Biochemist: What surface does this binder cover? The target is the bacterial gliding motility lipoprotein GldH: MVNNLFRILIFLIIMISCNEKKLIDKFKDFDQRGWISNTPSIFNFSTKDLDYITNVSLRIKYDIEYPYQNLYYNFNILDSIDTIVKKELNEMILFDEINGKPLGSGISKTFILDEKIIENLTLKKNSSFSIHIYQKMREKNLIGIKSIGVLVKKN

The starting design is a 77-residue minibinder: NEEARKKYEELIEKAKEGIKEVEEGGDPEELKDIRMSIVLDSMALKKETKGDEDLEEVKKELMALLKEFREKLKEMQ

The predicted pose of the binder on its target:
């Protein structure tokens, strides 16, 4: 009787502890206008009382009918004062350059590609950060990218 | 269509020159920008020439060169 209640309490404590590694795990969807040039996708997150060493992943959900085989993008991380990461004119390959097959995972019309783009990034404790992502495809309204997502995870 | 073929051939030559500069130890960041310019120009040209089967050979040659250029840039870094 008492042992079962104690086991339930321990289990609940363990379950609460399991999710502290992710600082942000989020997608943002684009509407029918698509991904507009010069308008960043913005992701905000914060650190707690400890410095973090993190990995940063970019996730792209795209349509089979996306007209390009790649995506050029800018990826910036800002703190309250400065830009702390500035990665410009990066390229993610979404379709095989030779055979045109989608490189992302998916079954039918929509594919997801996940790429770790920054490893071992130190983020100072008690800080707020903003990730800004721009498409750089020379399209005012880029059609065919359904969602963009960011995962920032403690090592 | 003849104008488009000439534009593809110009991009092919720029890609070959870029690959040569990688092999000669050029600046990786400058060469990355050069490659990006070629890729984006080729995409605009693909839109203008959609469905033109006479250009398929030059399109394939350019795409193969751009893949090679990217792989060689990765080896520099």
């Amino acid at each position: 009787m008492v042992n079962n209640l104690f086991r339930i309490l321990i289990f609940l404590i363990i379950m609460i502890s399991c999710n502290e590694k992710k600082l942000i795990d989020k997608f943002k969807d684009f509407d029918q206008r698509g991904w507009i040039s010069n308008t960043p996708s913005i992701f905000n997150f914060s650190t707690k009382d400890l410095d973090y060493i993190t990995n940063v992943s970019l996730r792209i959900k795209y349509d089979i009918e996306y007209p390009y085989q790649n995506l050029y993008y800018n990826f910036n991380i800002l703190d309250s004062i400065d830009t702390i990461v500035k990665k410009e004119l990066n390229e993610m390959i979404l379709f095989d350059e030779i055979n045109g097959k989608p490189l992302g995972s998916g079954i039918s019309k929509t594919f997801i590609l996940d790429e770790k783009i920054i490893e071992n990034l130190t983020l100072k404790k008690n800080s707020s950060f903003s990730i800004h992502i721009y498409q750089k495809m020379r399209e005012k309204n880029l059609i065919g990218i359904k969602s963009i997502g960011v995962l920032v995870k403690k090592n | 269509n003849e104008e488009a073929r000439k534009k593809y051939e110009e991009l092919i030559e720029k890609a070959k020159e870029g690959i040569k500069e990688v092999e000669e130890g050029g600046d990786p960041e400058e060469l990355k920008d050069i490659r990006m310019s070629i890729v984006l120009d080729s995409m605009a040209l693909k839109k203008e020439t959609k469905g033109d089967e006479d250009l398929e050979e030059v399109k394939k040659e350019l795409m193969a060169l751009l893949k090679e250029f990217r792989e060689k840039l990765k080896e520099m870094q």

Structural biologist: It covers a patch of strands and loops. The target's strands supply Asn70, Tyr72, Glu91 and Ile93. Its loops add hydrophobic surface from Tyr68, Leu89, Ile98 and Met137, and charges such as Glu97 and Arg138. The binder meets them with helix 2 and part of helix 3. Every structure and every effect on binding here is computed, not measured.

Biochemist: Each trial starts from the best design so far, the incumbent. Does the binder mutation M36E strengthen or weaken the complex?

Structural biologist: It weakens the predicted complex greatly. Met36, on helix 2, lies against the target's Tyr72 and Leu89, and with glutamate the binder has no reliable placement. Burying a charge on that hydrophobic surface is probably costly.

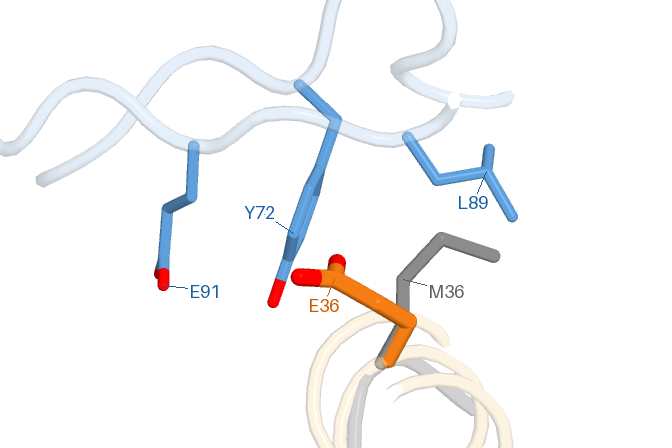
M36E overlaid on the earlier pose, with the old side chain gray, the new one orange, and target Tyr72, Leu89 and Glu91 blue. Each close-up shows one of several predicted models, with close polar atoms joined by dashes; a bond that most other predictions lack is treated as absent in the text.

Biochemist: Would K67R bind any differently from the incumbent?

Structural biologist: Essentially no differently, by prediction, so Lys67 stays. On helix 3, it rests against the target's Glu97 and Ile98, whereas arginine only grazes Glu97. The binder's Asp33 gains contact with target Leu89 while its Arg70 leaves target Ile93, so the changes may offset each other.

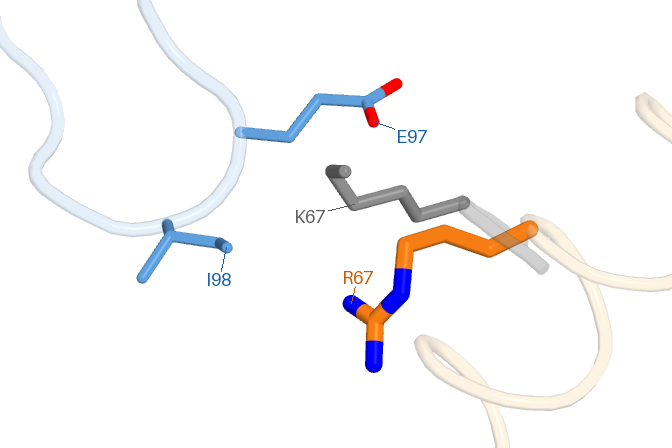
K67R beside target Glu97 and Ile98.

Biochemist: If we swap in S37F, does the binder hold on any differently?

Structural biologist: Not really; the predicted hold is about the same, and serine stays. Both side chains merely brush the target's Arg138 from helix 2, so the ring apparently finds little to engage.

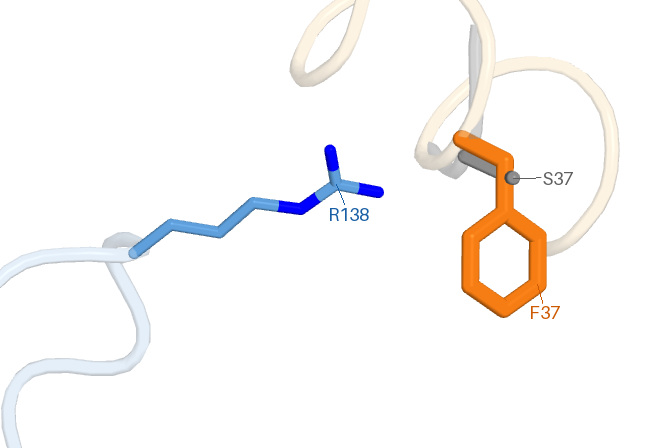
S37F beside target Arg138.

Biochemist: Does R70L strengthen or weaken the complex?

Structural biologist: It weakens it sharply in the prediction. Arg70, on helix 3, touches the target's Ile93 and forms a salt bridge with its Glu97. Leucine is hydrophobic but cannot pair with a charge, which may be why the variant has no dependable bound position.

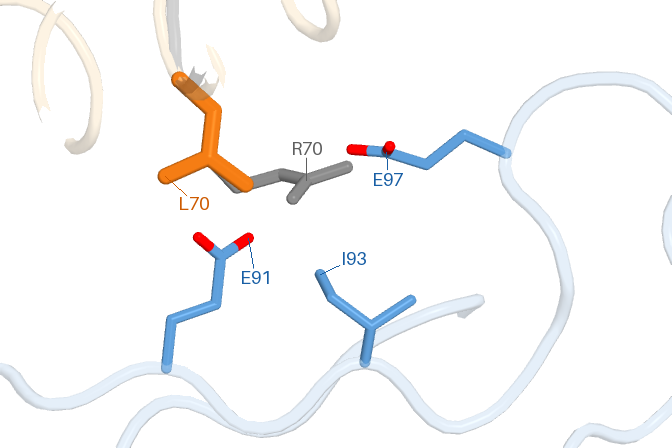
R70L overlaid on the earlier pose, with target Glu91, Ile93 and Glu97.

Biochemist: Would V39I change how the binder binds?

Structural biologist: Yes, it is expected to bind more weakly. Val39, on helix 2, sits against the target's Tyr72. Isoleucine adds just one carbon, yet the binder's placement becomes uncertain, suggesting little spare room beside that ring.

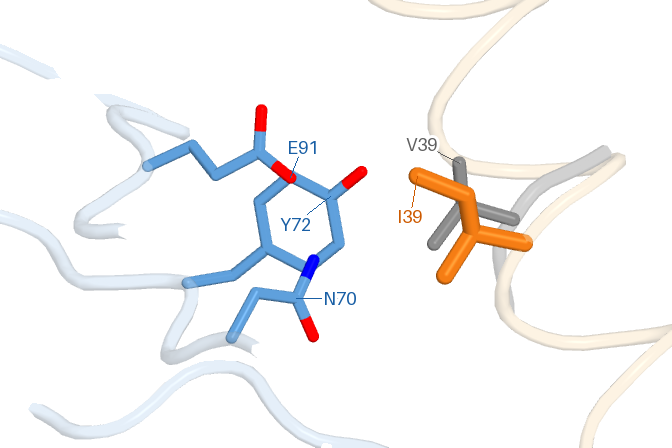
V39I beside target Asn70, Tyr72 and Glu91.

Biochemist: With M43Q swapped in, is the hold any different?

Structural biologist: Yes, it is predicted to hold better, and this becomes the incumbent. Met43, on helix 2, contacts the target's Tyr68 and Met137. Glutamine keeps Tyr68 and trades Met137 for a hydrogen bond to target Asn70. Its amide seems to suit this partly polar spot.

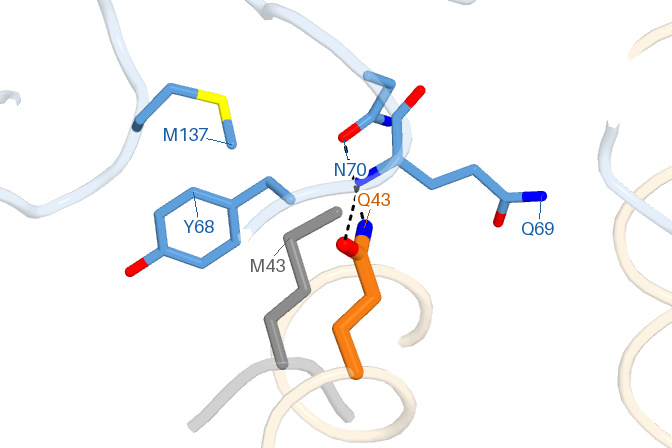
M43Q beside target Tyr68, Gln69, Asn70 and Met137.

Biochemist: Does Q43R make that complex stronger or weaker?

Structural biologist: Much weaker, as modelled. On the target, arginine still touches Tyr68 and adds a hydrogen bond to the Met137 backbone and a salt bridge to Glu139. But the Asn70 bond goes, as does the bridge from binder Asp41 to target Arg138. The new contacts apparently cannot repay those losses.

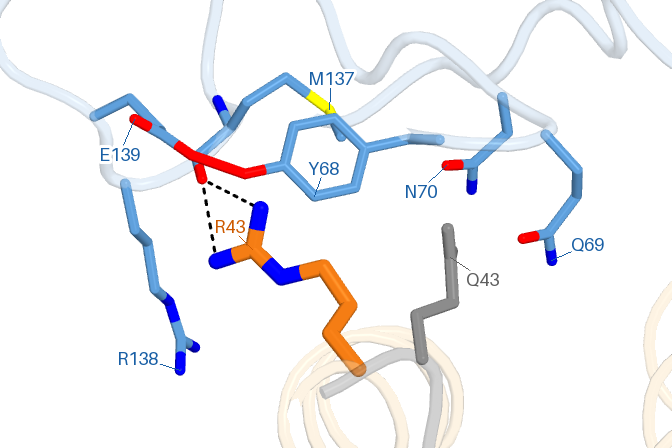
Q43R beside target Tyr68, Gln69, Asn70, Met137, Arg138 and Glu139.

Biochemist: Would K32R/L40N bind differently from the incumbent?

Structural biologist: Yes, far more weakly by prediction, with no trustworthy bound arrangement. In the incumbent's helix 2, Lys32 touches target Leu89 and hydrogen-bonds to the Glu88 backbone, while Leu40 lies against target Tyr72 and Arg138. Polar asparagine could spoil that packing, but either mutation may be responsible.

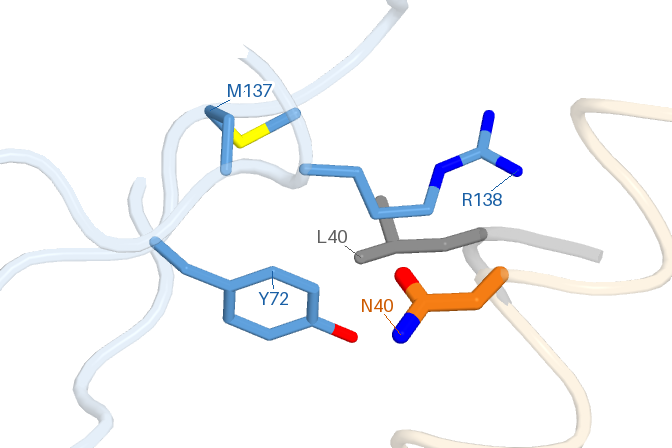
L40N beside target Tyr72, Met137 and Arg138.

Biochemist: If we swap in M36L/R70F, does the hold change?

Structural biologist: Yes, the predicted hold falls steeply, and the binder cannot be placed reliably. Met36 contacts the target's Tyr72 and Leu89, and Arg70 pairs with its Glu97. Phenylalanine cannot make that salt bridge, echoing R70L, though branched leucine at 36 may also fit poorly.

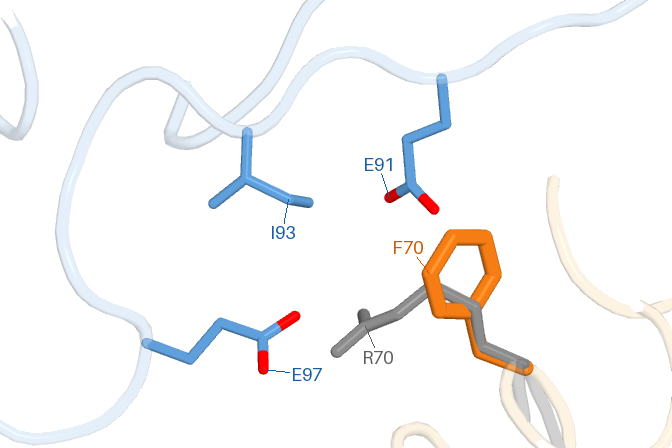
R70F overlaid on the earlier pose, with target Glu91, Ile93 and Glu97.

Biochemist: Does I34K strengthen or weaken the complex?

Structural biologist: It strengthens the modelled complex, so Lys34 joins Gln43 in the incumbent. Neither isoleucine nor lysine at this helix 2 position keeps a lasting contact with the target, so the contacts do not explain the gain.

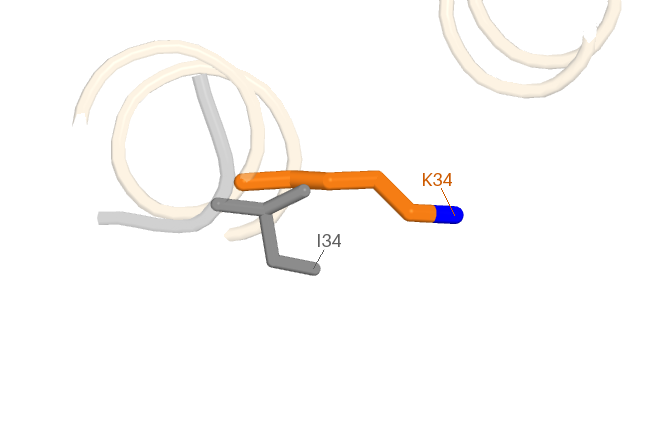
I34K, with no target residue near enough to draw.

Biochemist: Would L40E/D41W leave binding any different?

Structural biologist: Yes, it is computed to be far weaker. Leu40 lies against the target's Tyr72, Met137 and Arg138; glutamate keeps only Arg138, adding a salt bridge. Neighboring Asp41 has its own bridge to Arg138, whereas tryptophan finds no stable partner. The binder shifts: its Arg35 and Val39 lose their contacts with target Tyr72, and its Glu29 nears the like charge of target Glu88. Another new bridge, from binder Asp33 to Arg138, apparently cannot compensate. The two mutations' effects cannot be separated.

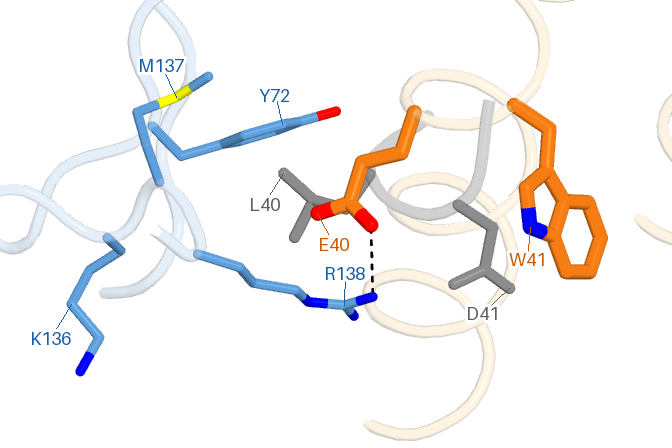
L40E/D41W beside target Tyr72, Lys136, Met137 and Arg138.

Biochemist: If we swap in R35Y, does the binder hold on differently?

Structural biologist: Yes, it is predicted to lose much of its hold. Arg35, on helix 2, hydrogen-bonds to the target's Tyr72 and forms a salt bridge with its Glu91. Tyrosine lacks the positive charge, a plausible reason that no convincing bound structure emerges.

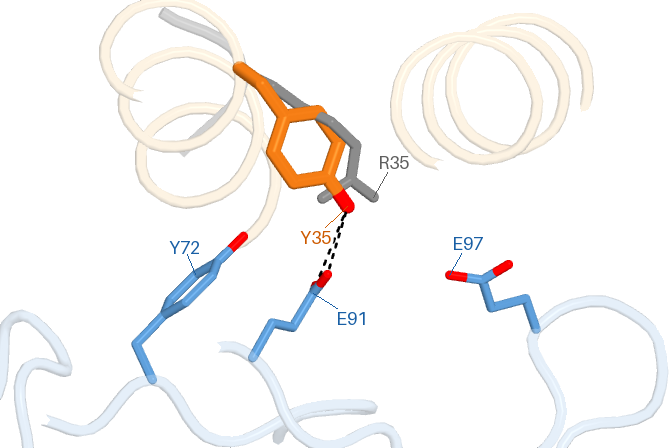
R35Y beside target Tyr72, Glu91 and Glu97.

Biochemist: Does M36Y/Q43Y strengthen or weaken the complex?

Structural biologist: It strengthens the predicted complex greatly, and both tyrosines join Lys34 in the incumbent. Tyr36 keeps methionine's contacts with target Tyr72 and Leu89, and also rests on target Lys136 and hydrogen-bonds to its backbone. Tyr43 keeps glutamine's contact with target Tyr68 and bond to Asn70, adding Met137 and a hydrogen bond to the Gln69 backbone. Binder Lys32 exchanges target Leu89 for a bond to the Glu88 backbone. A ring tipped with a hydroxyl plausibly suits both sites, but neither mutation can take the credit alone.

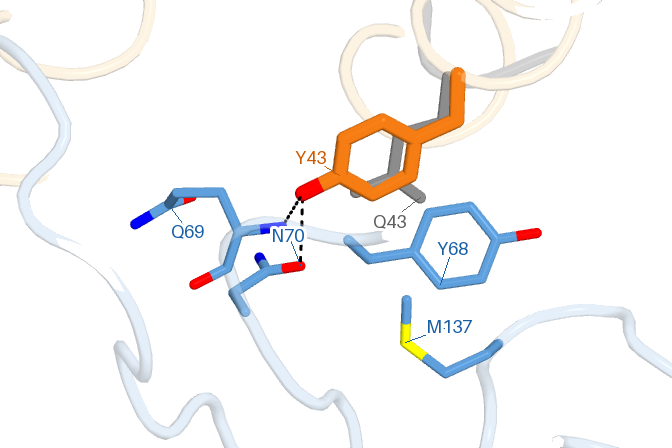
Q43Y beside target Tyr68, Gln69, Asn70 and Met137.

Biochemist: Would K32D bind any differently from this incumbent?

Structural biologist: Yes, more weakly, by prediction. Lys32 donates a hydrogen bond to the target's Glu88 backbone, while aspartate only skims its Leu89. The short carboxylate cannot replace that donor and may be unwelcome near an acidic residue.

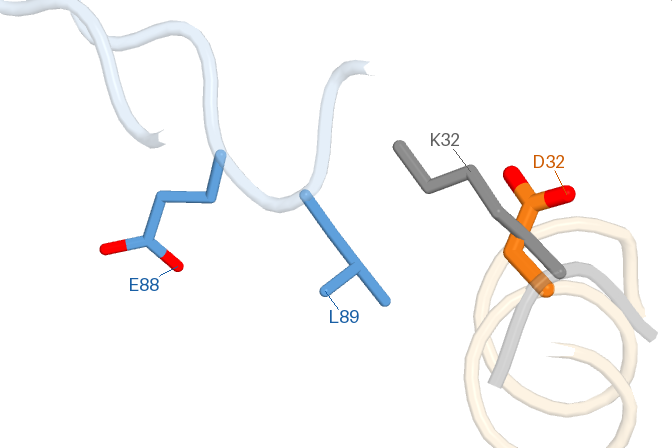
K32D beside target Glu88 and Leu89.

Biochemist: With Y43L swapped in, does the hold change?

Structural biologist: Yes, the modelled hold loosens. Leucine keeps the target's Tyr68 but loses Met137 and the hydrogen bonds to Gln69 and Asn70. Binder Lys67 also leaves target Ile98. Hydrophobic character alone seems a poor substitute for tyrosine's reach and hydroxyl.

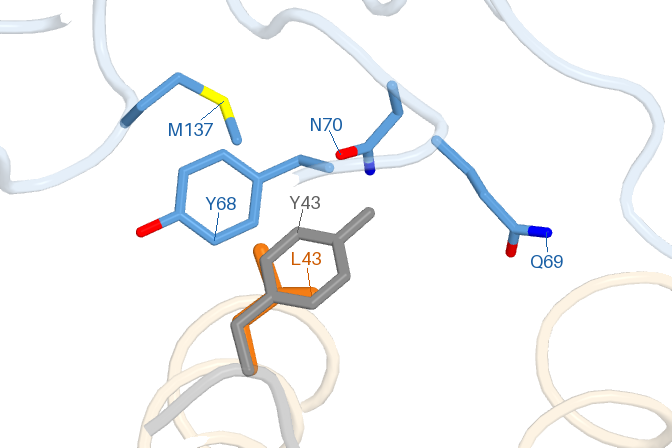
Y43L beside target Tyr68, Gln69, Asn70 and Met137.

Biochemist: Does Y36L/R70Y make the complex stronger or weaker?

Structural biologist: Far weaker in the prediction, with the binder's position unresolved. Leucine cannot reproduce Tyr36's hydrogen bond to the target's Lys136 backbone, and tyrosine cannot reproduce Arg70's salt bridge to its Glu97. Either loss, or both, could account for the drop.

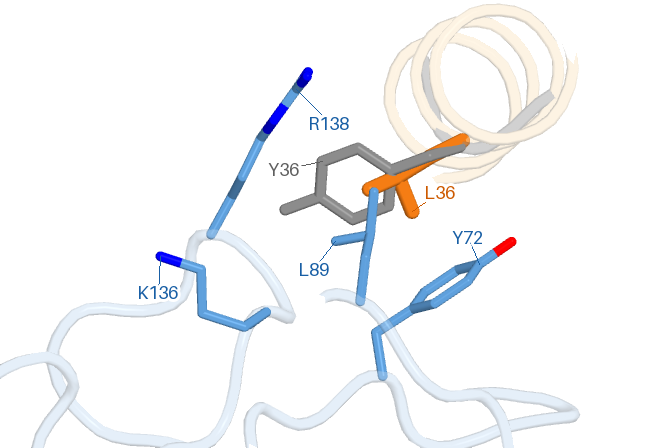
Y36L overlaid on the earlier pose, with target Tyr72, Leu89, Lys136 and Arg138.

Biochemist: Would L40V/R70F bind differently from the incumbent?

Structural biologist: Yes, it is expected to bind far more weakly, and its docking is uncertain. Shorter valine may not span the target's Tyr72, Met137 and Arg138 as Leu40 does. Phenylalanine again removes the charge facing target Glu97, so this trial cannot tell us whether valine alone is tolerated.

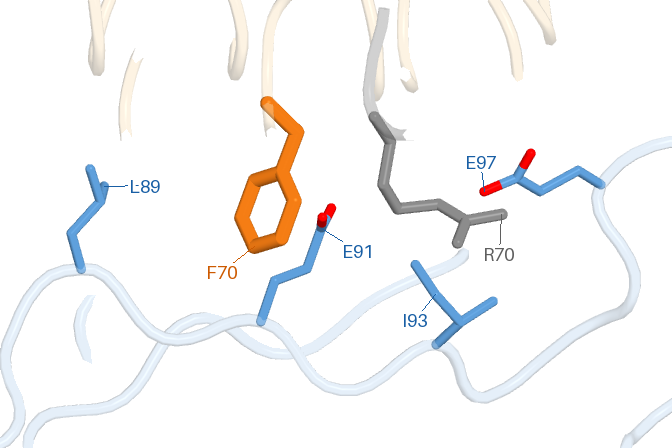
R70F beside target Leu89, Glu91, Ile93 and Glu97.

Biochemist: If we swap in S37T, is the hold any different?

Structural biologist: Not really; it is computed to be much as before, and Ser37 stays. Threonine, like serine, scarcely reaches the target's Arg138. Binder Arg35 gains a salt bridge to target Glu97 without evident benefit.

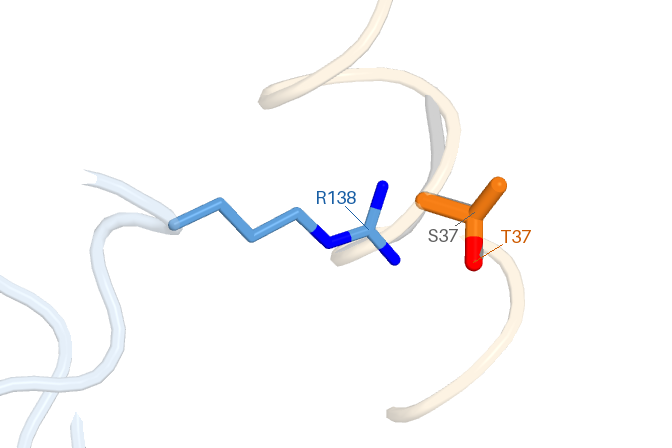
S37T beside target Arg138.

Biochemist: Does K32L/Y43L strengthen or weaken the complex?

Structural biologist: It weakens the predicted complex severely. Leu32 contacts target Leu89 and Leu43 target Tyr68, but the hydrogen bonds to the target's Glu88, Gln69 and Asn70 are gone. Binder Lys67 leaves target Glu97 and Ile98, while binder Met63 meets Glu97. Y43L alone costs less, suggesting that K32L adds to the damage.

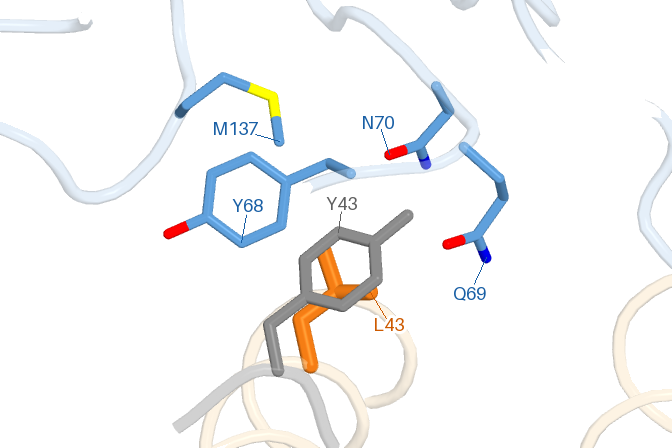
Y43L beside target Tyr68, Gln69, Asn70 and Met137.

Biochemist: Which design comes out best overall?

Structural biologist: The one carrying I34K/M36Y/M43Y, with position 43 reached by way of glutamine. It is predicted to bind far better than the start, and its interface is modelled with confidence. Its sequence is: NEEARKKYEELIEKAKEGIKEVEEGGDPEELKDKRYSIVLDSYALKKETKGDEDLEEVKKELMALLKEFREKLKEMQ

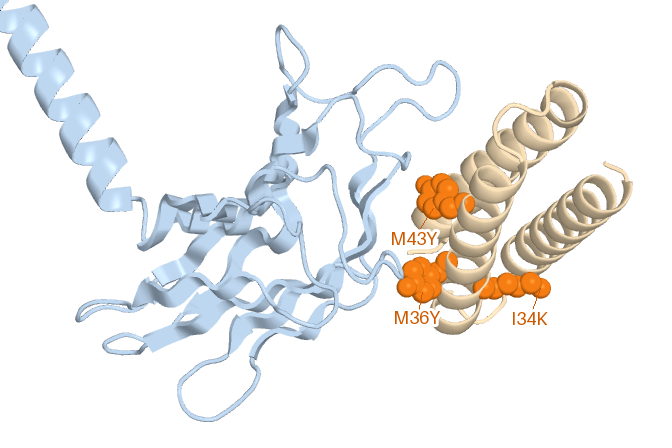
The whole final complex, with the target pale blue, the binder pale orange, and side chains that differ from the start as orange spheres.

Biochemist: So what does this target want from a binder?

Structural biologist: The predictions favor close packing around the target's Tyr72, bordered by specific polar contacts. On binder helix 2, they favor tyrosines at 36 and 43 together, each covering hydrophobic surface while hydrogen-bonding to the target's backbone. At 43, the better side chains, glutamine and tyrosine, both bond to target Asn70. Between them, compact Val39 is preferred to isoleucine, and Leu40 looks worth keeping, though it only changes alongside other mutations.

Around that core, they favor binder Arg35 facing target Glu91, Arg70 facing target Glu97, and Lys32 reaching the target's Glu88 backbone. The bridge from binder Asp41 to target Arg138 may help too, but no trial isolates it. Binder position 67 accepts lysine or arginine, 37 accepts serine, threonine or phenylalanine, and Lys34 helps for reasons the contacts do not reveal.

The predictions argue against acidic residues at 32 or 36, arginine or leucine at 43, and uncharged replacements for the arginines at 35 and 70. They also give no reward here for a new salt bridge made at the expense of established contacts.